# Designing an antibody Fv against a HigB family toxin

The target is a HigB family toxin of a type II toxin-antitoxin system from the Bacteroidota/Chlorobiota group. The site spans several strands and their neighbouring helices and loops.

Target sequence, possibly one domain of the protein: MKPIRNLIDEIENGNFESPQELIKTRPDADCVHGGEFYFFDINIHRTLILIEFEENGAATIVWAGNHDDYELTFKNNRKVIKKWLRDNDWI

Starting Fv: VH: EVQLVQSGAEVKKPGSSVKVSCKASGYTFRSSVISWVRQAPGQGLEWMGEIIVQLDFPYYAQKFQGRVTITADESTSTAYMELSSLRSEDTAVYYCARGDIFILGLLYWGQGTLVTVSS VL: NFMLTQPHSVSESPGKTVTISCTRSSGRIRNRFLQWYQQRPGSAPTTVIYRGSNRPSGVPDRFSGSIDSSSNSASLTISGLKTEDEADYYCQSSDSGHRAFVFGGGTKLTVL

Predicted structure:
Amino acid sequence: MKPIRNLIDEIENGNFESPQELIKTRPDADCVHGGEFYFFDINIHRTLILIEFEENGAATIVWAGNHDDYELTFKNNRKVIKKWLRDNDWI
Amino acid sequence: EVQLVQSGAEVKKPGSSVKVSCKASGYTFRSSVISWVRQAPGQGLEWMGEIIVQLDFPYYAQKFQGRVTITADESTSTAYMELSSLRSEDTAVYYCARGDIFILGLLYWGQGTLVTVSS
Amino acid sequence: NFMLTQPHSVSESPGKTVTISCTRSSGRIRNRFLQWYQQRPGSAPTTVIYRGSNRPSGVPDRFSGSIDSSSNSASLTISGLKTEDEADYYCQSSDSGHRAFVFGGGTKLTVL
Repeated sequence: MKPIRNLIDEIENGNFESPQELIKTRPDADCVHGGEFYFFDINIHRTLILIEFEENGAATIVWAGNHDDYELTFKNNRKVIKKWLRDNDWI
Repeated sequence: EVQLVQSGAEVKKPGSSVKVSCKASGYTFRSSVISWVRQAPGQGLEWMGEIIVQLDFPYYAQKFQGRVTITADESTSTAYMELSSLRSEDTAVYYCARGDIFILGLLYWGQGTLVTVSS
Repeated sequence: NFMLTQPHSVSESPGKTVTISCTRSSGRIRNRFLQWYQQRPGSAPTTVIYRGSNRPSGVPDRFSGSIDSSSNSASLTISGLKTEDEADYYCQSSDSGHRAFVFGGGTKLTVL
């Protein structure tokens, strides 16, 4: 199992300055809003991470859950993800 | 409505341990981050640590590393904080608190649990 | 690691406006990671501001929060002061990507 801590450390140690730099290193990053919000799949967990490129690639866990939690919360729908981000004051 | 109800006051001897419970209701417990904050008499607030319930992953303040254990039981919607090797300076009111969003601060607070450590 | 510095006490008359400051010693202060808590005597804290300027449900709009980047500080402003506002107020922040919380030392507000 790859712990979520290892993912966070990898992102922050990479010192990414742009989404393009991140994706070259982590092509599995799924950008879902604003070039800053990304889903990653870690074993059975889907994790939504805010990556702040202007803050030296600081990574903040915004949401985590299993596949069923993801379906219930976001309905596999980017408009629903955006609404969720807004409702929780991330955007 | 979101509620956090803590276990009752405790009197402990130095060198012993205390375990305080925090039962949550009115919100999905699994998605919570539960923090523990203490306040010694006449003093300010001091963060002890937290648990990301869904990940079963605690964080501890450096001051408490090695003495504090934070756990959660999803089946009962209850978080626990255990502090070991108690000293008189651990006398404080211990609060649990809950955020609605992983990294945001604390939105809902328990009523507090007085722990008195006396010889 | 950083500290948050608040004045020990402030006082003001009912109906007036008070501002409580919170200065961060190192690293940039940011709205997204800044909260304010109110604690009345003998009571548990309650949250009055989260994310720098947002009010939880039930907190009146006479409570407001702001940040001044040039002084690396945050402010809690309470207008139309009421006697029930007499309490201790704590700012709190954390580092980006980390979950360790830091509280300010607290400010005792007296409403005279």

Every structure and binding effect described here is computed, not measured. Numbering is sequential along each chain; binder residues are marked heavy or light.

## Heavy R30S

Problem: What happens when this CDR-H1 arginine shrinks to serine?

Solution: Predicted affinity holds about level, so the start remains the running best. A salt bridge to target D69 disappears, which suggests that the pairing contributes little.

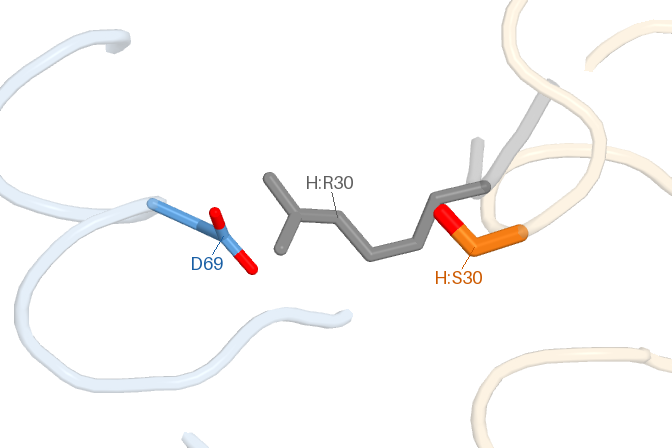
Heavy R30S beside target D69, with the old side chain gray, the new one orange and the target blue. In every panel, a dashed line is a polar contact in that particular model; only those that persist from model to model count as bonds in the text.

## Heavy F102N

Problem: How does asparagine compare with phenylalanine in CDR-H3?

Solution: It is expected to help and joins the running best. The ring lay against target I61 through A64; asparagine instead meets target W84 and W90 and hydrogen-bonds to N88. Heavy I101 picks up target I61 and V62, so the loop may gain a polar anchor while still covering the strand.

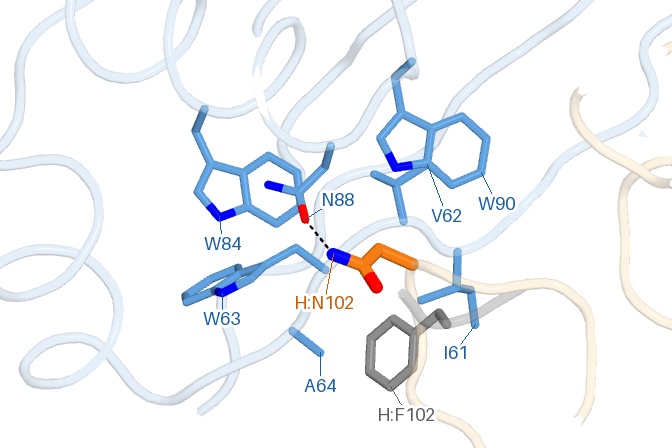
Heavy F102N with target I61 through A64, W84, N88 and W90.

## Light S96Y

Problem: What does tyrosine do in place of this CDR-L3 serine?

Solution: Predicted affinity decreases. A hydrogen bond to target E52 gives way to contact with target L50, E52 and W90, while heavy L55 loses target I4. The bulky ring may shift how the Fv sits.

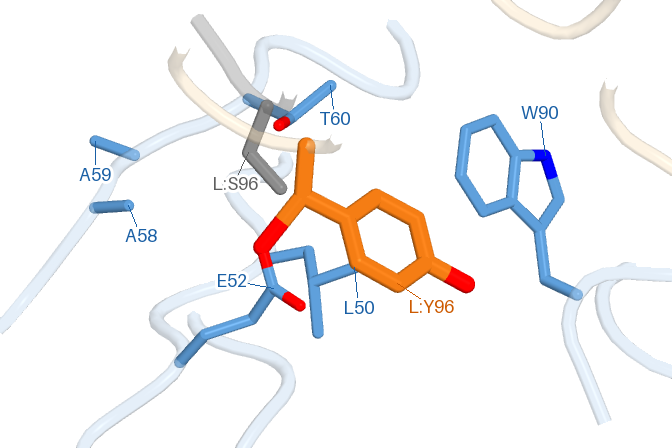
Light S96Y near target L50, E52 and W90.

## Heavy N102W and light G97T

Problem: What follows from enlarging a residue in each CDR3?

Solution: The pair is expected to hurt. Tryptophan keeps a hydrogen bond to target N88, reaches target W63 and pairs backbones with V62. Threonine loses the glycine's backbone hydrogen bond to target T60. That loss may outweigh the gains, but neither mutation is isolated.

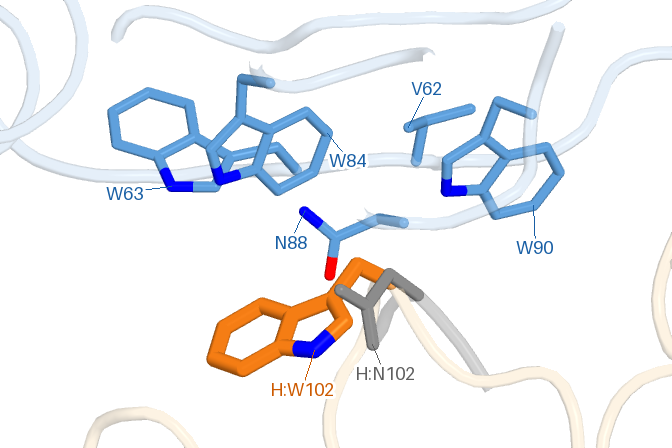
Heavy N102W among target V62, W63, W84, N88 and W90.

## Heavy Q54I and heavy L104K

Problem: Suppose CDR-H2 loses an amide while CDR-H3 gains a charge. What then?

Solution: Predicted affinity increases, and both mutations carry forward. Isoleucine gives up glutamine's hydrogen bond to the target A64 backbone and rests against target H45. Lysine loses leucine's contact with target T60, keeps W90 and hydrogen-bonds to the I61 backbone, as suits a long carbon stem with a polar tip. Either mutation could be responsible.

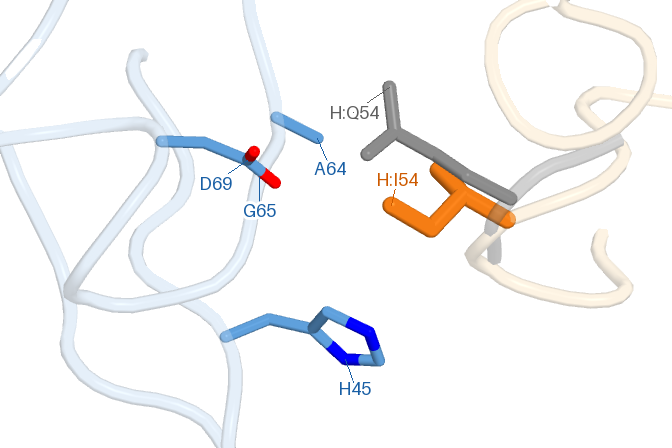
Heavy Q54I with target H45, A64, G65 and D69.

## Heavy V33A

Problem: How does trimming this CDR-H1 valine play out?

Solution: It is expected to hurt. Neither residue holds a lasting target contact, yet heavy I101 loses target V62, W63 and A64. The valine may support CDR-H3 from within the antibody.

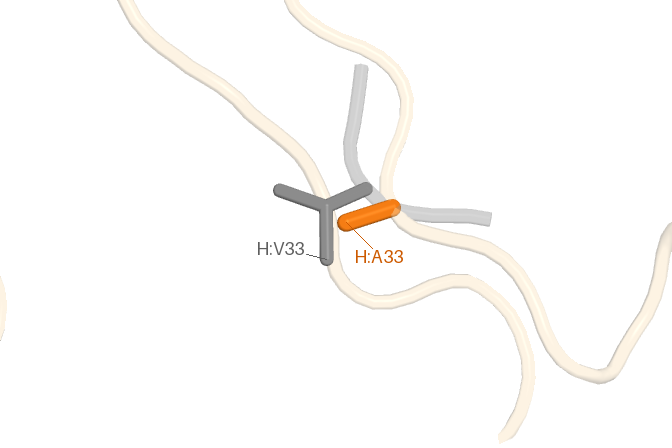
Heavy V33A, with no target residue close enough to draw.

## Light R32T and light G97V

Problem: What do branched side chains bring to CDR-L1 and CDR-L3?

Solution: Predicted affinity decreases sharply. Threonine stays against target D89 and W90 but lacks arginine's hydrogen bond to the N88 backbone. Valine loses glycine's backbone bond to target T60, and heavy N102 loses its bond to target W90. These combined losses plausibly explain the drop, though each mutation's share is unknown.

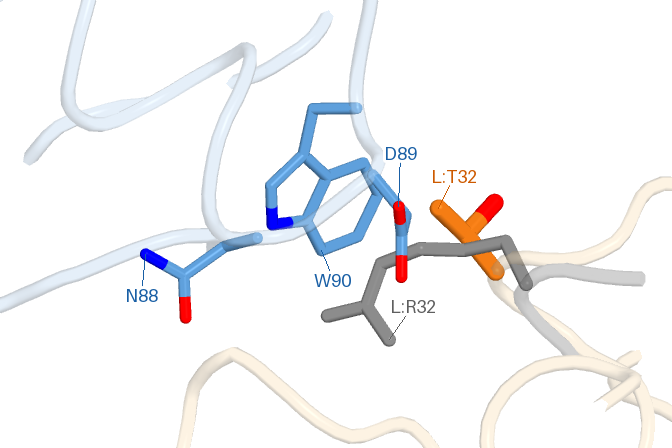
Light R32T beside target N88, D89 and W90.

## Heavy F57Y and heavy N102S

Problem: How do hydroxyl groups fare in CDR-H2 and CDR-H3?

Solution: Together they are expected to hurt. Tyrosine retains target I4, R5 and I61 but loses I8. Serine keeps the hydrogen bond to target N88 but not the one to W90, perhaps for lack of reach. Either loss could matter.

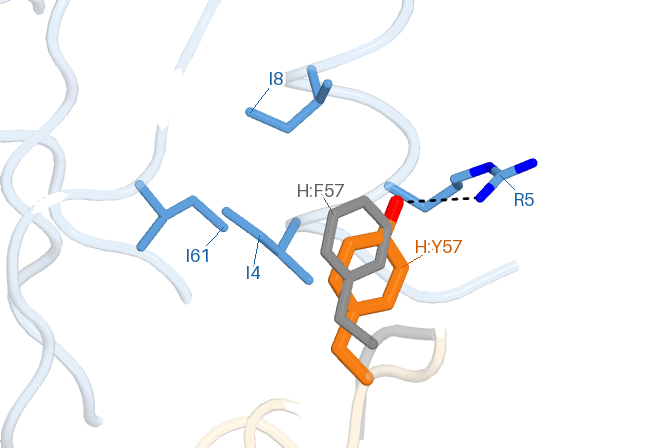
Heavy F57Y with target I4, R5, I8 and I61.

## Heavy I54S

Problem: What if the CDR-H2 isoleucine becomes serine?

Solution: A large decrease in predicted affinity follows. Isoleucine sat against target H45, whereas serine only grazes target H45 and M1, and heavy I101 loses target A64. This position seems to need nonpolar bulk.

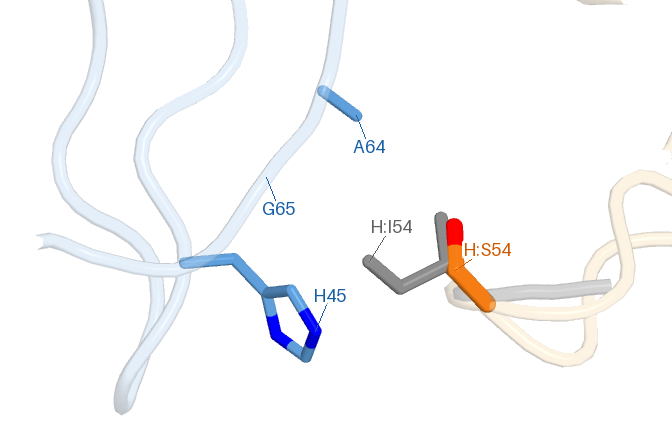
Heavy I54S near target H45, A64 and G65.

## Heavy F57I and light S96R

Problem: What comes of removing a CDR-H2 ring and adding a CDR-L3 charge?

Solution: This variant is expected to hurt binding. Of the ring's partners, target I4, R5, I8 and I61, isoleucine keeps only I4. Arginine reaches target L50 and forms a salt bridge with E52, which serine merely brushed, but light R30 loses its own bridge there. The new pairing may be only an exchange, and the two mutations' effects cannot be separated.

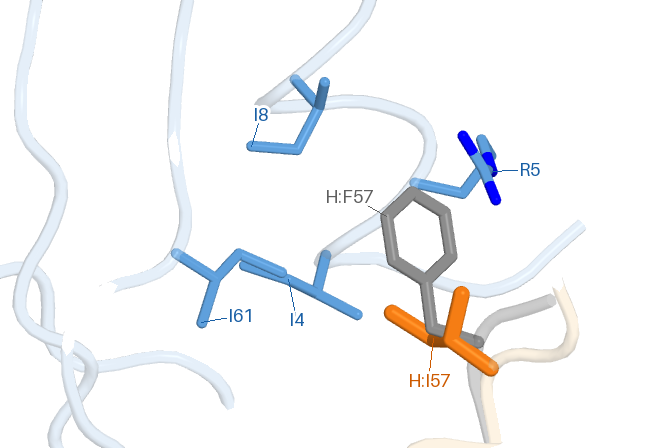
Heavy F57I with target I4, R5, I8 and I61.

## Heavy P58R

Problem: What is the effect of arginine replacing proline in CDR-H2?

Solution: Predicted affinity is essentially unchanged, and the running best keeps proline. A glancing contact with target R5 becomes a backbone hydrogen bond, while light R32 loses its bond to the target N88 backbone. The two may cancel.

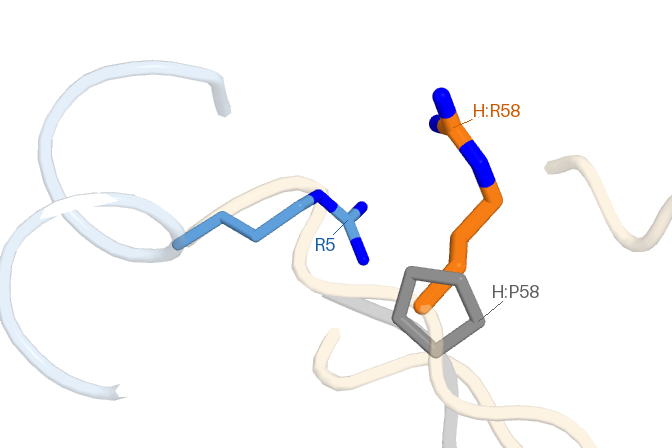
Heavy P58R beside target R5.

## Heavy L55I and heavy F57H

Problem: How does CDR-H2 respond to different branching and a polar ring?

Solution: Predicted affinity decreases. Heavy 55 trades target H45, I61 and A64 for I4, and histidine retains only target R5. Heavy I54 also leaves target H45, and heavy D56 loses its salt bridge to target K2. The pair appears to unseat the loop.

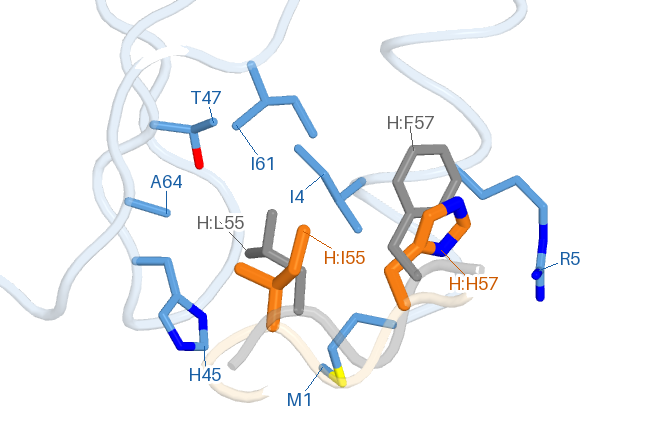
Heavy L55I and F57H among target I4, R5, H45, I61 and A64.

## Heavy I101V

Problem: What happens when this CDR-H3 side chain loses a carbon?

Solution: Little change in binding is expected, and isoleucine stays. Valine still covers target I61, V62 and W63, so the lost contact with A64 seems dispensable by itself.

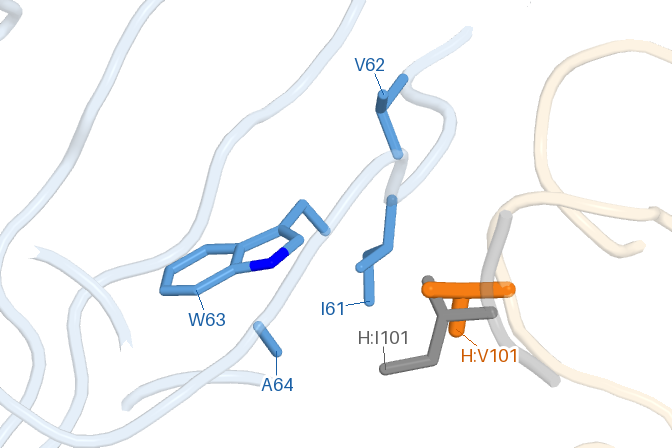
Heavy I101V along target I61 through A64.

## Light S96K

Problem: How does lysine alone fare in CDR-L3?

Solution: It is expected to hurt. Where serine skimmed the surface, lysine forms a salt bridge with target E52 and leans on W90, but heavy K104 loses its bond to the target I61 backbone. As with tyrosine and arginine, a larger residue here seems to disturb contacts elsewhere.

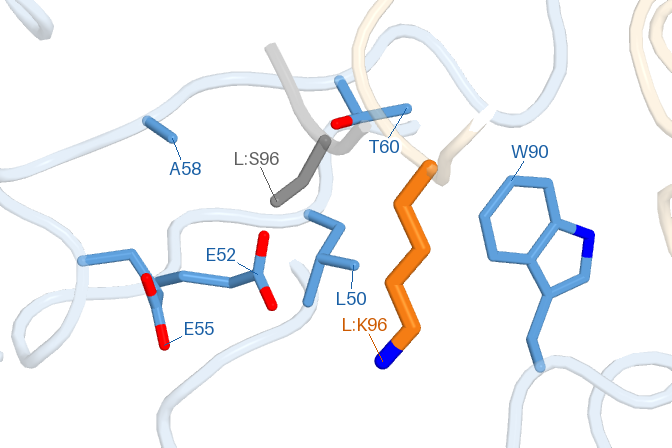
Light S96K near target L50, E52, E55 and W90.

## Heavy I54T

Problem: How does threonine compare with isoleucine in CDR-H2?

Solution: With threonine, predicted affinity decreases. It touches target A64 and makes a backbone hydrogen bond to H45, but isoleucine's packing there is gone, and heavy I101 loses target A64. Like the serine variant, this suggests a preference for a larger nonpolar side chain.

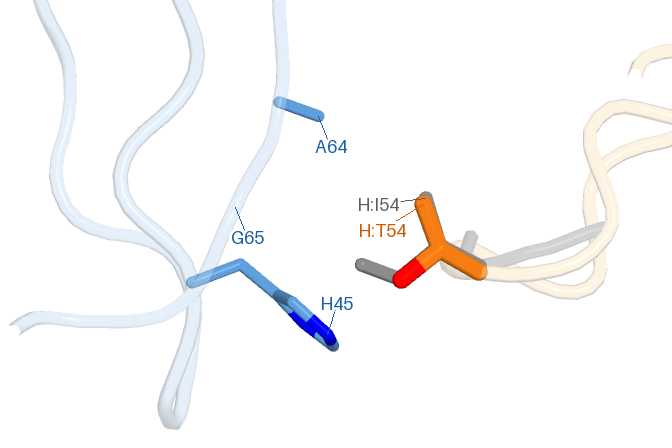
Heavy I54T with target H45, A64 and G65.

## Light S94Y

Problem: What does tyrosine do at this other CDR-L3 serine?

Solution: It is expected to help and enters the running best. Serine had no persistent target partner; tyrosine lies against target T60, which light G97 and H98 release. Light R32 and R51 gain hydrogen bonds to the backbones of target D89 and D87, respectively, although light R30 loses its bridge to target E52. The ring may seat the light chain more favorably.

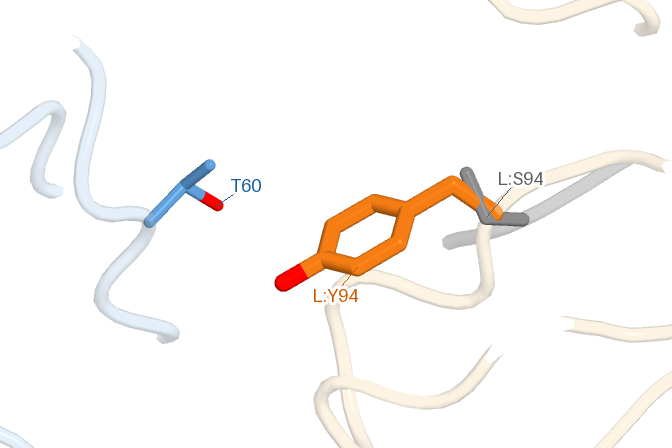
Light S94Y beside target T60.

## Heavy Q54I, F102N and L104K with light S94Y

The overall best design carries these four mutations. Its predicted affinity is far higher than that of the start, and its interface is modelled with confidence.

Final Fv: VH: EVQLVQSGAEVKKPGSSVKVSCKASGYTFRSSVISWVRQAPGQGLEWMGEIIVILDFPYYAQKFQGRVTITADESTSTAYMELSSLRSEDTAVYYCARGDINIKGLLYWGQGTLVTVSS VL: NFMLTQPHSVSESPGKTVTISCTRSSGRIRNRFLQWYQQRPGSAPTTVIYRGSNRPSGVPDRFSGSIDSSSNSASLTISGLKTEDEADYYCQSYDSGHRAFVFGGGTKLTVL

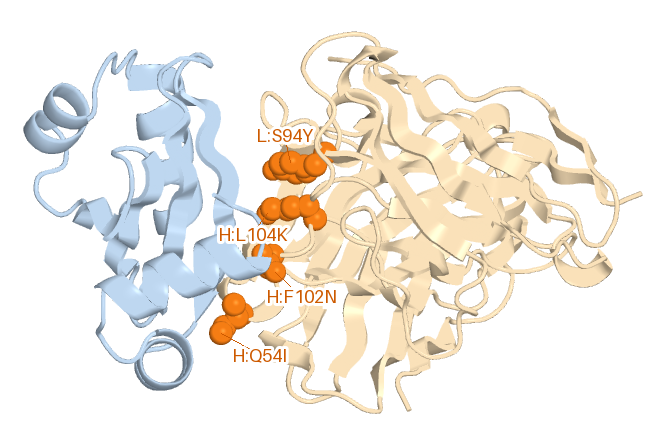
The final complex, with the target pale blue, the binder pale orange and the side chains that differ from the start as orange spheres.

## What this target wants from a binder

The predictions favor a nonpolar face over target I4, H45 and I61 through A64, supplied by heavy I54, L55, F57 and I101. Valine also serves at heavy 101, and the evidence for heavy L55 and F57 comes only from paired mutations. An aromatic ring at light 94 suits target T60.

Around target D87 through W90, they favor hydrogen-bonding side chains: asparagine at heavy 102, alongside light R32 and R51. Heavy K104 adds a bond to the target I61 backbone, though its separate value is untested.

They disfavor small polar residues at heavy 54, trimming heavy V33, and bulky residues at light 96, even those that form a salt bridge. Paired variants also caution against replacing light R32 or G97. A new contact appears worthwhile only when it outweighs what the neighbouring loops give up.